# Side-chain substitutions in a minibinder against the ribonuclease P protein

The target is the protein component of ribonuclease P from Micrococcaceae: MLPQHQRIRTAAQFSDTQRSGSRFGNRNVVVSANIRTDAAEAPRAGFIVSKAVGNAVTRNRVKRRLRAIVTEVFDRDLGVDLSDGSIDLVVRALPASAHLDFDDLRESTTHAVHGALRKFMRRGQ

The starting design is an 89-residue minibinder: GKLTLEEALSEFLKNNPEDAKEVANAKSRADQFGEFSIKVFVVGDDDLIILVLKDNKYFFYDLELDASKVSAEEIWELVKTLVEKELGQ

Structure prediction before any mutation:
């Protein structure tokens, strides 16, 4: 579960990540990742789920699962050095994500998060 | 004829009973931005459900945002980007 300080809370933060971030996707999720180097703050995440994923019950289940996965990634496995940066992620669920078991969704989402962060780091070169 | 926002909403909720349950007691507002009509439902503290209508085509987004700190204009700027991508722009 993501605590409040690890949630993207404003439209500006959300939009900046989508516009300025590096995007990486697979068949289940698309992740936009932005790393700001102006402060060392806790990483943050926001989530988008369109109607194509399913009804309200399904969308809420997918959001809960994605929040839990991103919490694990922030806690244990970012795959990048955070000493100089603050991470913002926007995770967009695609329809196929609703049909995965949790372990497969974790693997797929973690893959996309790492891909987006690595892509952003290459841009910064 | 041209589909109204309330007709689009009625059709959506009729066909999506779990969404109808979710928004049944939600505060909502409607806004117009050019040719886009928008209905926003505030569900709990952290969720916005947004219906966008243009030219008999509607789009639906479920976003996690702090609803107490978001203006109608800020919501429009956010969903405009998403809608433009779906329209192939």
């Amino acid at each position: 579960m993501l605590p409040q300080h690890q949630r993207i809370r404003t439209a500006a933060q959300f939009s900046d990540t989508q516009r300025s971030g590096s995007r990486f996707g697979n068949r289940n999720v698309v992740v936009s990742a932005n790393i700001r180097t102006d402060a060392a703050e806790a990483p943050r995440a926001g989530f988008i789920v369109s109607k194509a994923v399913g009804n309200a019950v399904t969308r809420n289940r997918v959001k809960r699962r994605l929040r839990a996965i991103v919490t694990e990634v922030f806690d244990r496995d970012l795959g990048v050095d955070l000493s100089d940066g603050s991470i913002d992620l926007v995770v967009r669920a695609l329809p196929a994500s609703a049909h995965l078991d949790f372990d497969d969704l974790r693997e797929s989402t973690t893959h996309a998060v790492h891909g987006a962060l690595r892509k952003f780091m290459r841009r910064g070169q | 004829g041209k589909l109204t926002l309330e007709e689009a909403l009625s059709e959506f909720l009729k066909n999506n009973p779990e969404d109808a349950k979710e928004v049944a007691n939600a505060k909502s507002r409607a806004d117009q931005f050019g040719e886009f009509s928008i209905k926003v439902f505030v569900v709990g503290d952290d969720d916005l459900i947004i219906l966008v209508l243009k030219d008999n085509k509607y789009f639906f987004y479920d976003l996690e945002l702090d609803a107490s700190k978001v203006s109608a204009e800020e919501i429009w700027e956010l969903v405009k980007t998403l809608v433009e991508k779906e329209l192939g722009q």

At the site, binder strand 4 runs alongside the target strand containing I48 and V49. Acidic binder residues meet the target's basic R7, R59, K63 and R67, while binder helix 3 lies against a nonpolar patch around target A11 and F14. All structures and outcomes here are computed, not measured.

Each design adds one substitution to the best design so far and is compared with it. Only improvements are carried forward.

## 1. D19W

Binder D19, in helix 2, forms a salt bridge with target R59, rests against A56 and hydrogen-bonds to that residue's backbone. The predicted outcome of D19W is a loss of binding. The variant has no reliable bound pose, but tryptophan's bulk and lack of charge are both plausible causes.

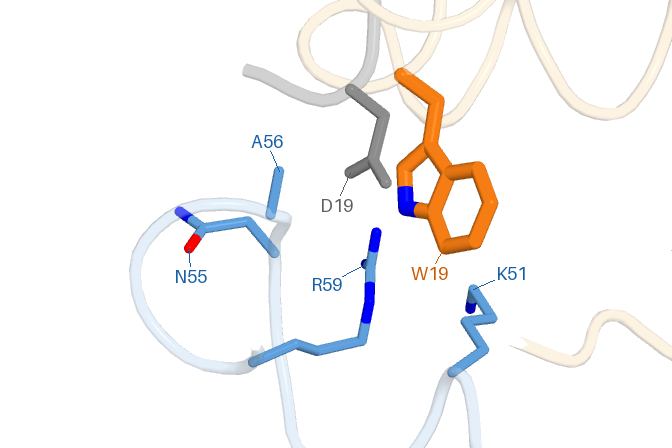
D19W near target A56 and R59, with the old side chain gray, the new one orange and target residues blue. Here and below, any dashes link polar atoms that lie close in one sampled model; a bond that most other predictions lack is treated as absent in the text.

## 2. E74M

Binder E74, in helix 3, only grazes target A11. With E74M introduced, the computed affinity holds steady. Methionine settles against A11, but binder L65 loses contact with target T10, and binder T81 loses its hydrogen bond to target R19. The gain and losses may cancel.

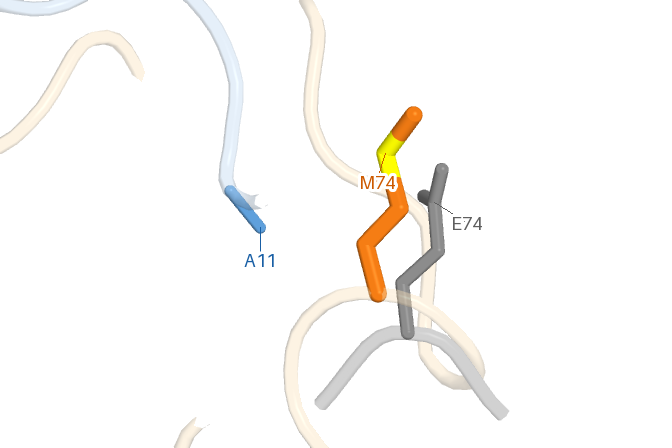
E74M beside target A11.

## 3. E18V

In helix 2, binder E18 lies against target N55 and V57. E18V appears to have no real effect on predicted binding. Valine keeps only the N55 contact, and binder D19 and E22 lose their contacts with target A56, suggesting that these interactions contribute little.

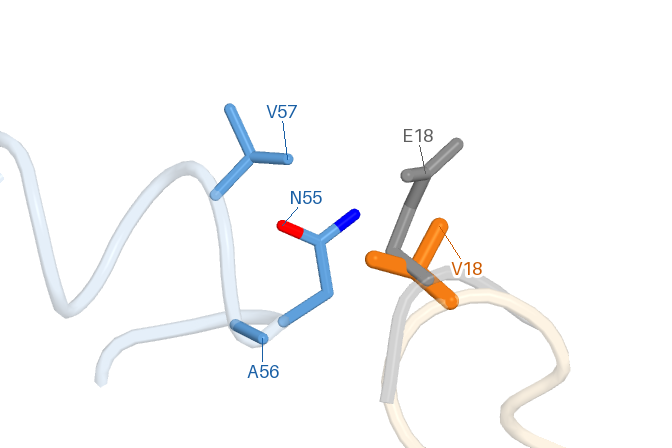
E18V with target N55, A56 and V57.

## 4. D19K

This substitution reverses the charge of binder D19, which touches target A56 and pairs with R59. The D19K variant is expected to bind worse. It cannot be placed on the target with confidence, although replacing a salt bridge with repulsion from R59 would explain the result.

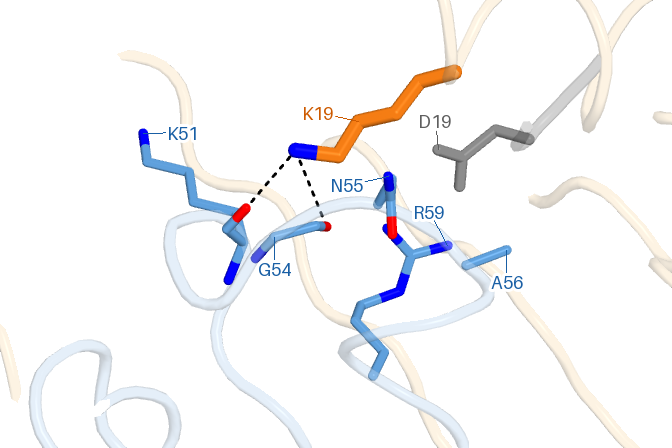
D19K near target K51, A56 and R59.

## 5. L78I

Binder L78, in helix 3, sits against target A11 and F14. With L78I, the modelled affinity rises. Isoleucine retains both contacts, and its backbone gains a hydrogen bond to target Q18. Elsewhere, binder D62 gains packing against target R59 and K63, and binder E74 against A11, while contacts with target T10 and R19 drop away. Branching closer to the backbone may seat the helix more favorably. L78I is carried forward.

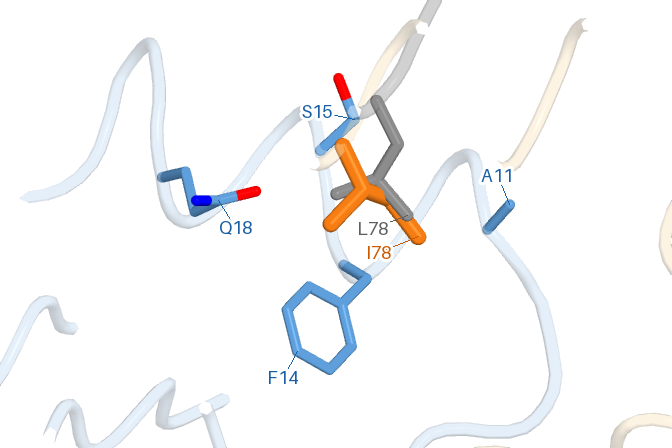
L78I among target A11, F14, S15 and Q18.

## 6. L63Y

On strand 4, binder L63 makes a nonpolar contact with target I48. For L63Y, the prediction is lower affinity. No dependable pose emerges; tyrosine may be too large, or its hydroxyl too polar, for the space beside the paired strands.

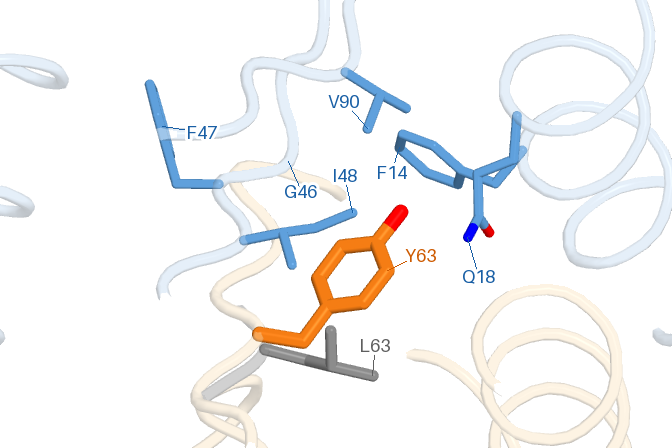
L63Y near target F14, F47 and I48.

## 7. L65F

Binder L65, in the loop after strand 4, touches target A11 and F14. The computed outcome of L65F is a loss of binding. Phenylalanine contacts target I8 instead. Other binder residues gain contacts with target F14 and S15 but lose packing against A56, V57 and R59. The rigid ring probably fits poorly where leucine sat.

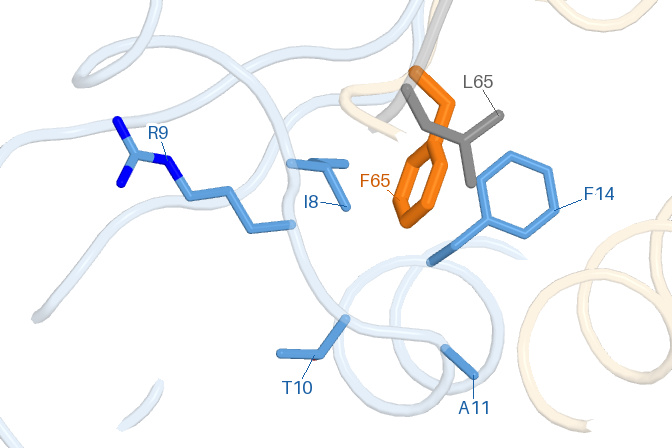
L65F with target I8, A11 and F14.

## 8. D62Y

Binder D62, on strand 4, shares a backbone hydrogen bond with target V49, lies against V49, R59 and K63, and forms a salt bridge with R59. With D62Y introduced, the predicted affinity falls. The bound arrangement is uncertain, but a large neutral ring would forfeit the charge pairing and could crowd the strands.

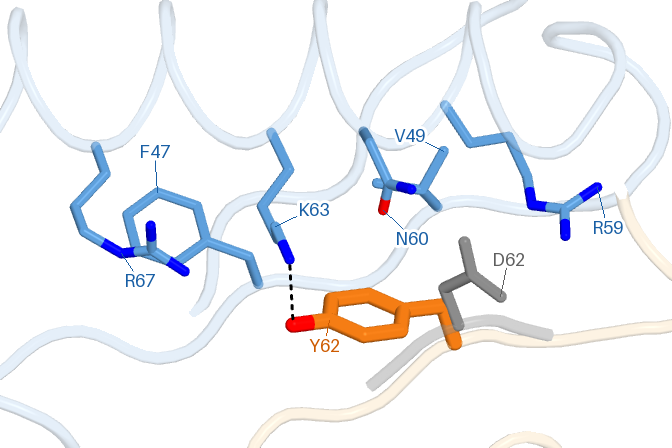
D62Y near target V49, R59 and K63.

## 9. D66I

The binder's loop residue D66 makes only glancing contact with target Q4, I8 and R9. D66I appears to impair modelled binding. Isoleucine lies against target F47 and R67 and forms a backbone hydrogen bond with A45. Helix 3 gains contacts, while packing against target A56, V57 and R59 is lost. A hydrophobic residue here may favor a shifted, less suitable pose.

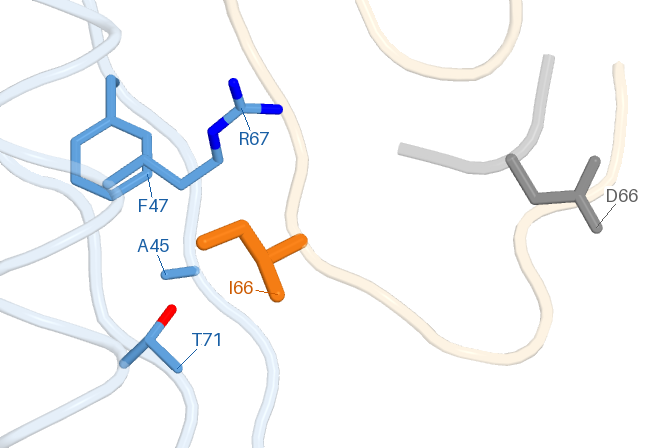
D66I with target A45, F47 and R67, the old binder laid onto the new pose.

## 10. W76F

Binder W76, in helix 3, has no consistent contact with the target. The W76F variant is predicted to bind worse. Phenylalanine makes no lasting contact either, and the hydrogen bond from binder I78 to target Q18 disappears. Direct contacts do not explain the result; tryptophan may help position the helix from within the binder.

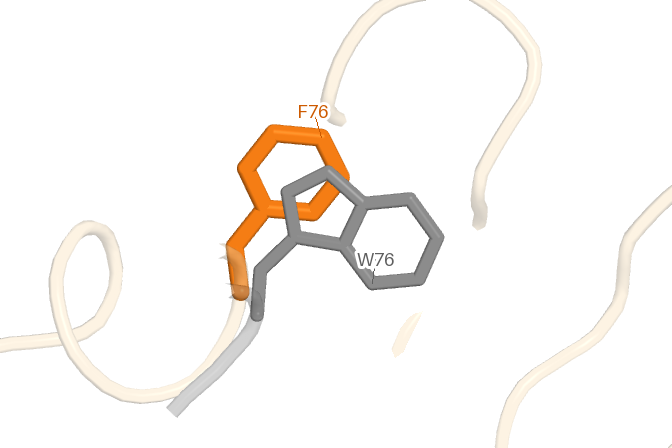
W76F, with no target residue close enough to be drawn.

## 11. L65Q

Here a polar amide replaces binder L65, the loop residue against target A11 and F14. With L65Q, the computed affinity falls. Glutamine merely brushes target I8 through A11 and F14, which suggests that this patch needs a nonpolar partner.

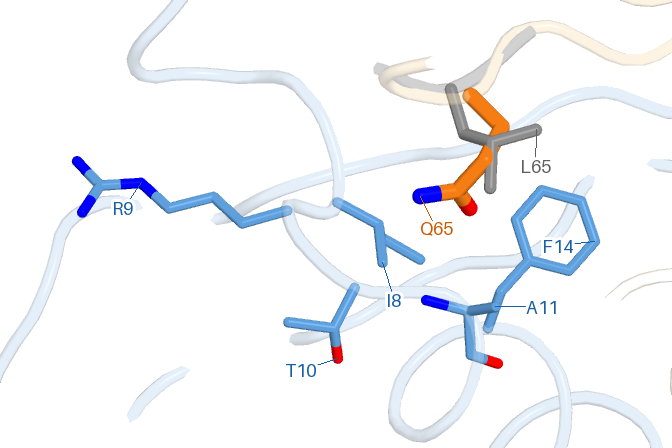
L65Q beside target I8, R9, T10, A11 and F14.

## 12. E74D

In the best design so far, binder E74 on helix 3 rests against target A11. For E74D, the predicted affinity is about level. The shorter acid keeps that contact, though binder D62 loses its packing against target R59. Together with E74M, this suggests a position tolerant of changes in length and charge.

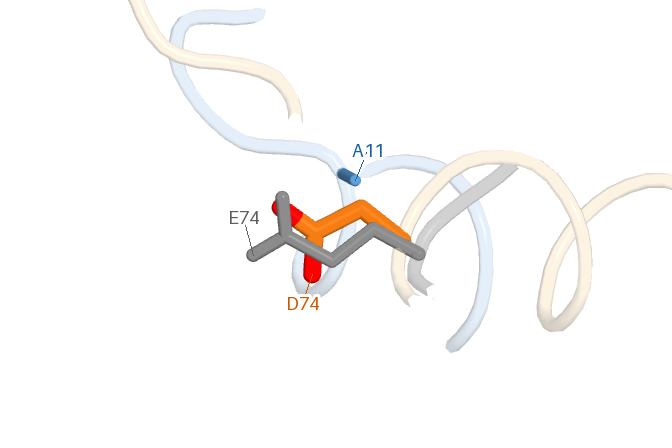
E74D next to target A11.

## 13. L65M

This design puts methionine in place of binder L65, in the loop contacting target A11 and F14. The predicted outcome of L65M is a gain in binding. Methionine keeps both contacts and also reaches target T10. Less polar than glutamine and more flexible than phenylalanine, it probably follows this surface more closely. L65M is carried forward with L78I.

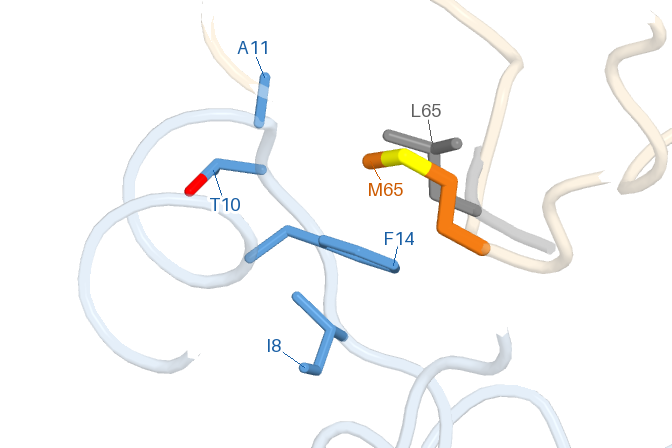
L65M with target T10, A11 and F14.

## 14. V70L

Binder V70, in the loop before helix 3, scarcely reaches target A11. With V70L introduced, the modelled affinity rises sharply. Leucine packs against target T10, binder Y58 meets target K51, and binder E64 meets target M1 and K63. Hydrogen bonds to target K51 and A56 are lost, as is contact with V57. The longer side chain may fill a gap and adjust how the whole binder sits. V70L joins the retained substitutions.

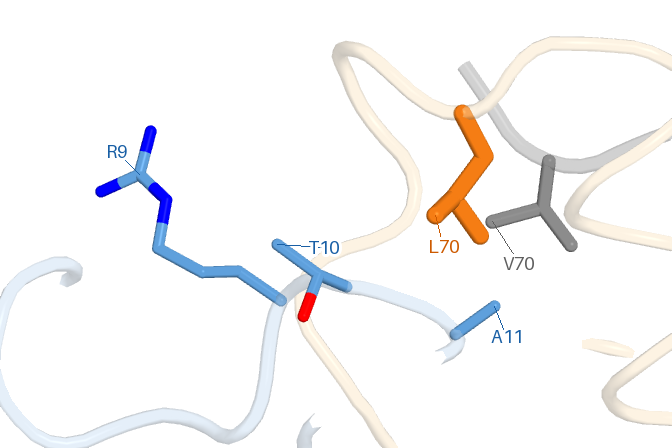
V70L near target R9, T10 and A11.

## 15. D19A

In the best design so far, binder D19 on helix 2 retains just its salt bridge with target R59. D19A appears to impair predicted binding. Alanine has no stable target contact, and the salt bridge between binder E77 and target R19 is also lost. Since small, bulky and positive replacements all fare worse, the negative charge is probably what matters.

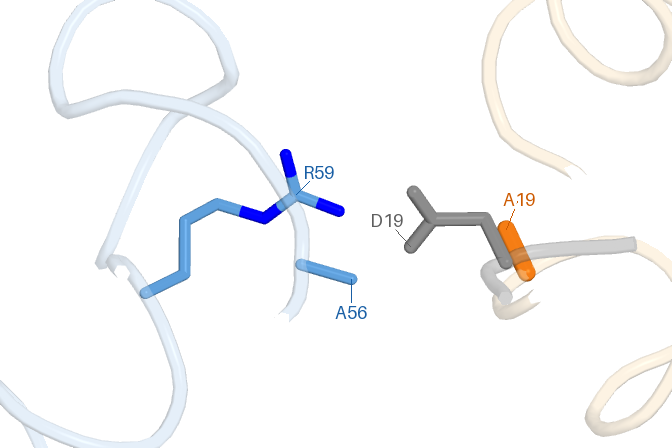
D19A beside target A56 and R59.

## 16. L82F

Binder L82, in helix 3, nestles against target F14 and I48. The L82F variant is expected to bind far worse. Phenylalanine keeps I48 but trades F14 for target Q18. Elsewhere, binder D46, Y58 and D62 lose packing against target M1, K51 and K63, respectively, despite gains around helix 2. The ring may be too large for this space and displace the binder.

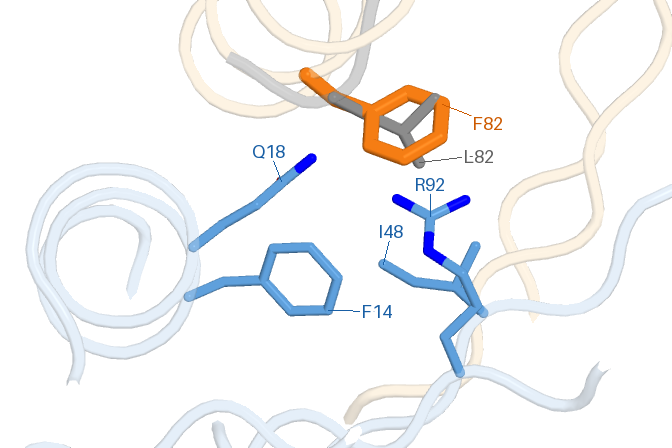
L82F among target F14, Q18, I48 and R92.

## What the target wants from a binder

The best design overall carries L65M/V70L/L78I and is predicted to bind far better than the start: GKLTLEEALSEFLKNNPEDAKEVANAKSRADQFGEFSIKVFVVGDDDLIILVLKDNKYFFYDLEMDASKLSAEEIWEIVKTLVEKELGQ

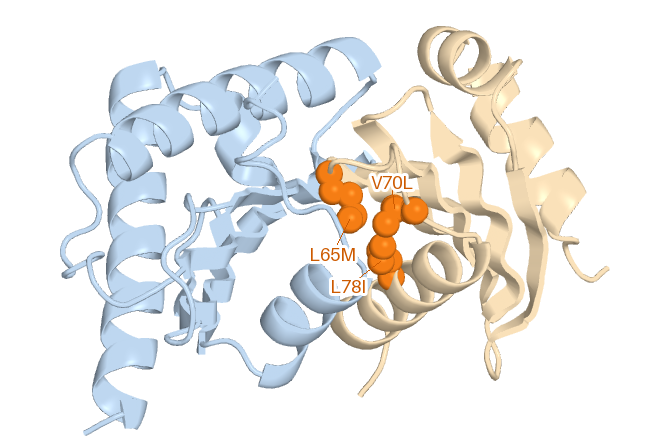
The final complex, with the target pale blue, the binder pale orange and side chains that differ from the start as orange spheres.

The predictions favor a paired strand supported by acidic side chains. In the confidently modelled final interface, binder F60, D62 and E64 form backbone hydrogen bonds with target K51, V49 and F47, respectively. Salt bridges link binder D19 to target R59, binder D62 to target K63, and binder E64 to target K63 and R67. The substitutions support keeping aspartate at binder positions 19 and 62, and also at 66, which lies against target R7 and R9.

They also favor aliphatic side chains facing the target surface from I8 to F14, together with I48. On the binder, this means leucine at 63 and 82, isoleucine at 78, leucine at 70 to reach target T10, and flexible methionine at 65, which in the final complex rests against target I8 and R9.

Binder positions 18 and 74 tolerate the replacements tried. The predictions argue against aromatic rings at binder positions 19, 62, 63, 65 and especially 82, against glutamine at 65, and against shrinking W76 to phenylalanine, even though that residue makes no consistent contact with the target.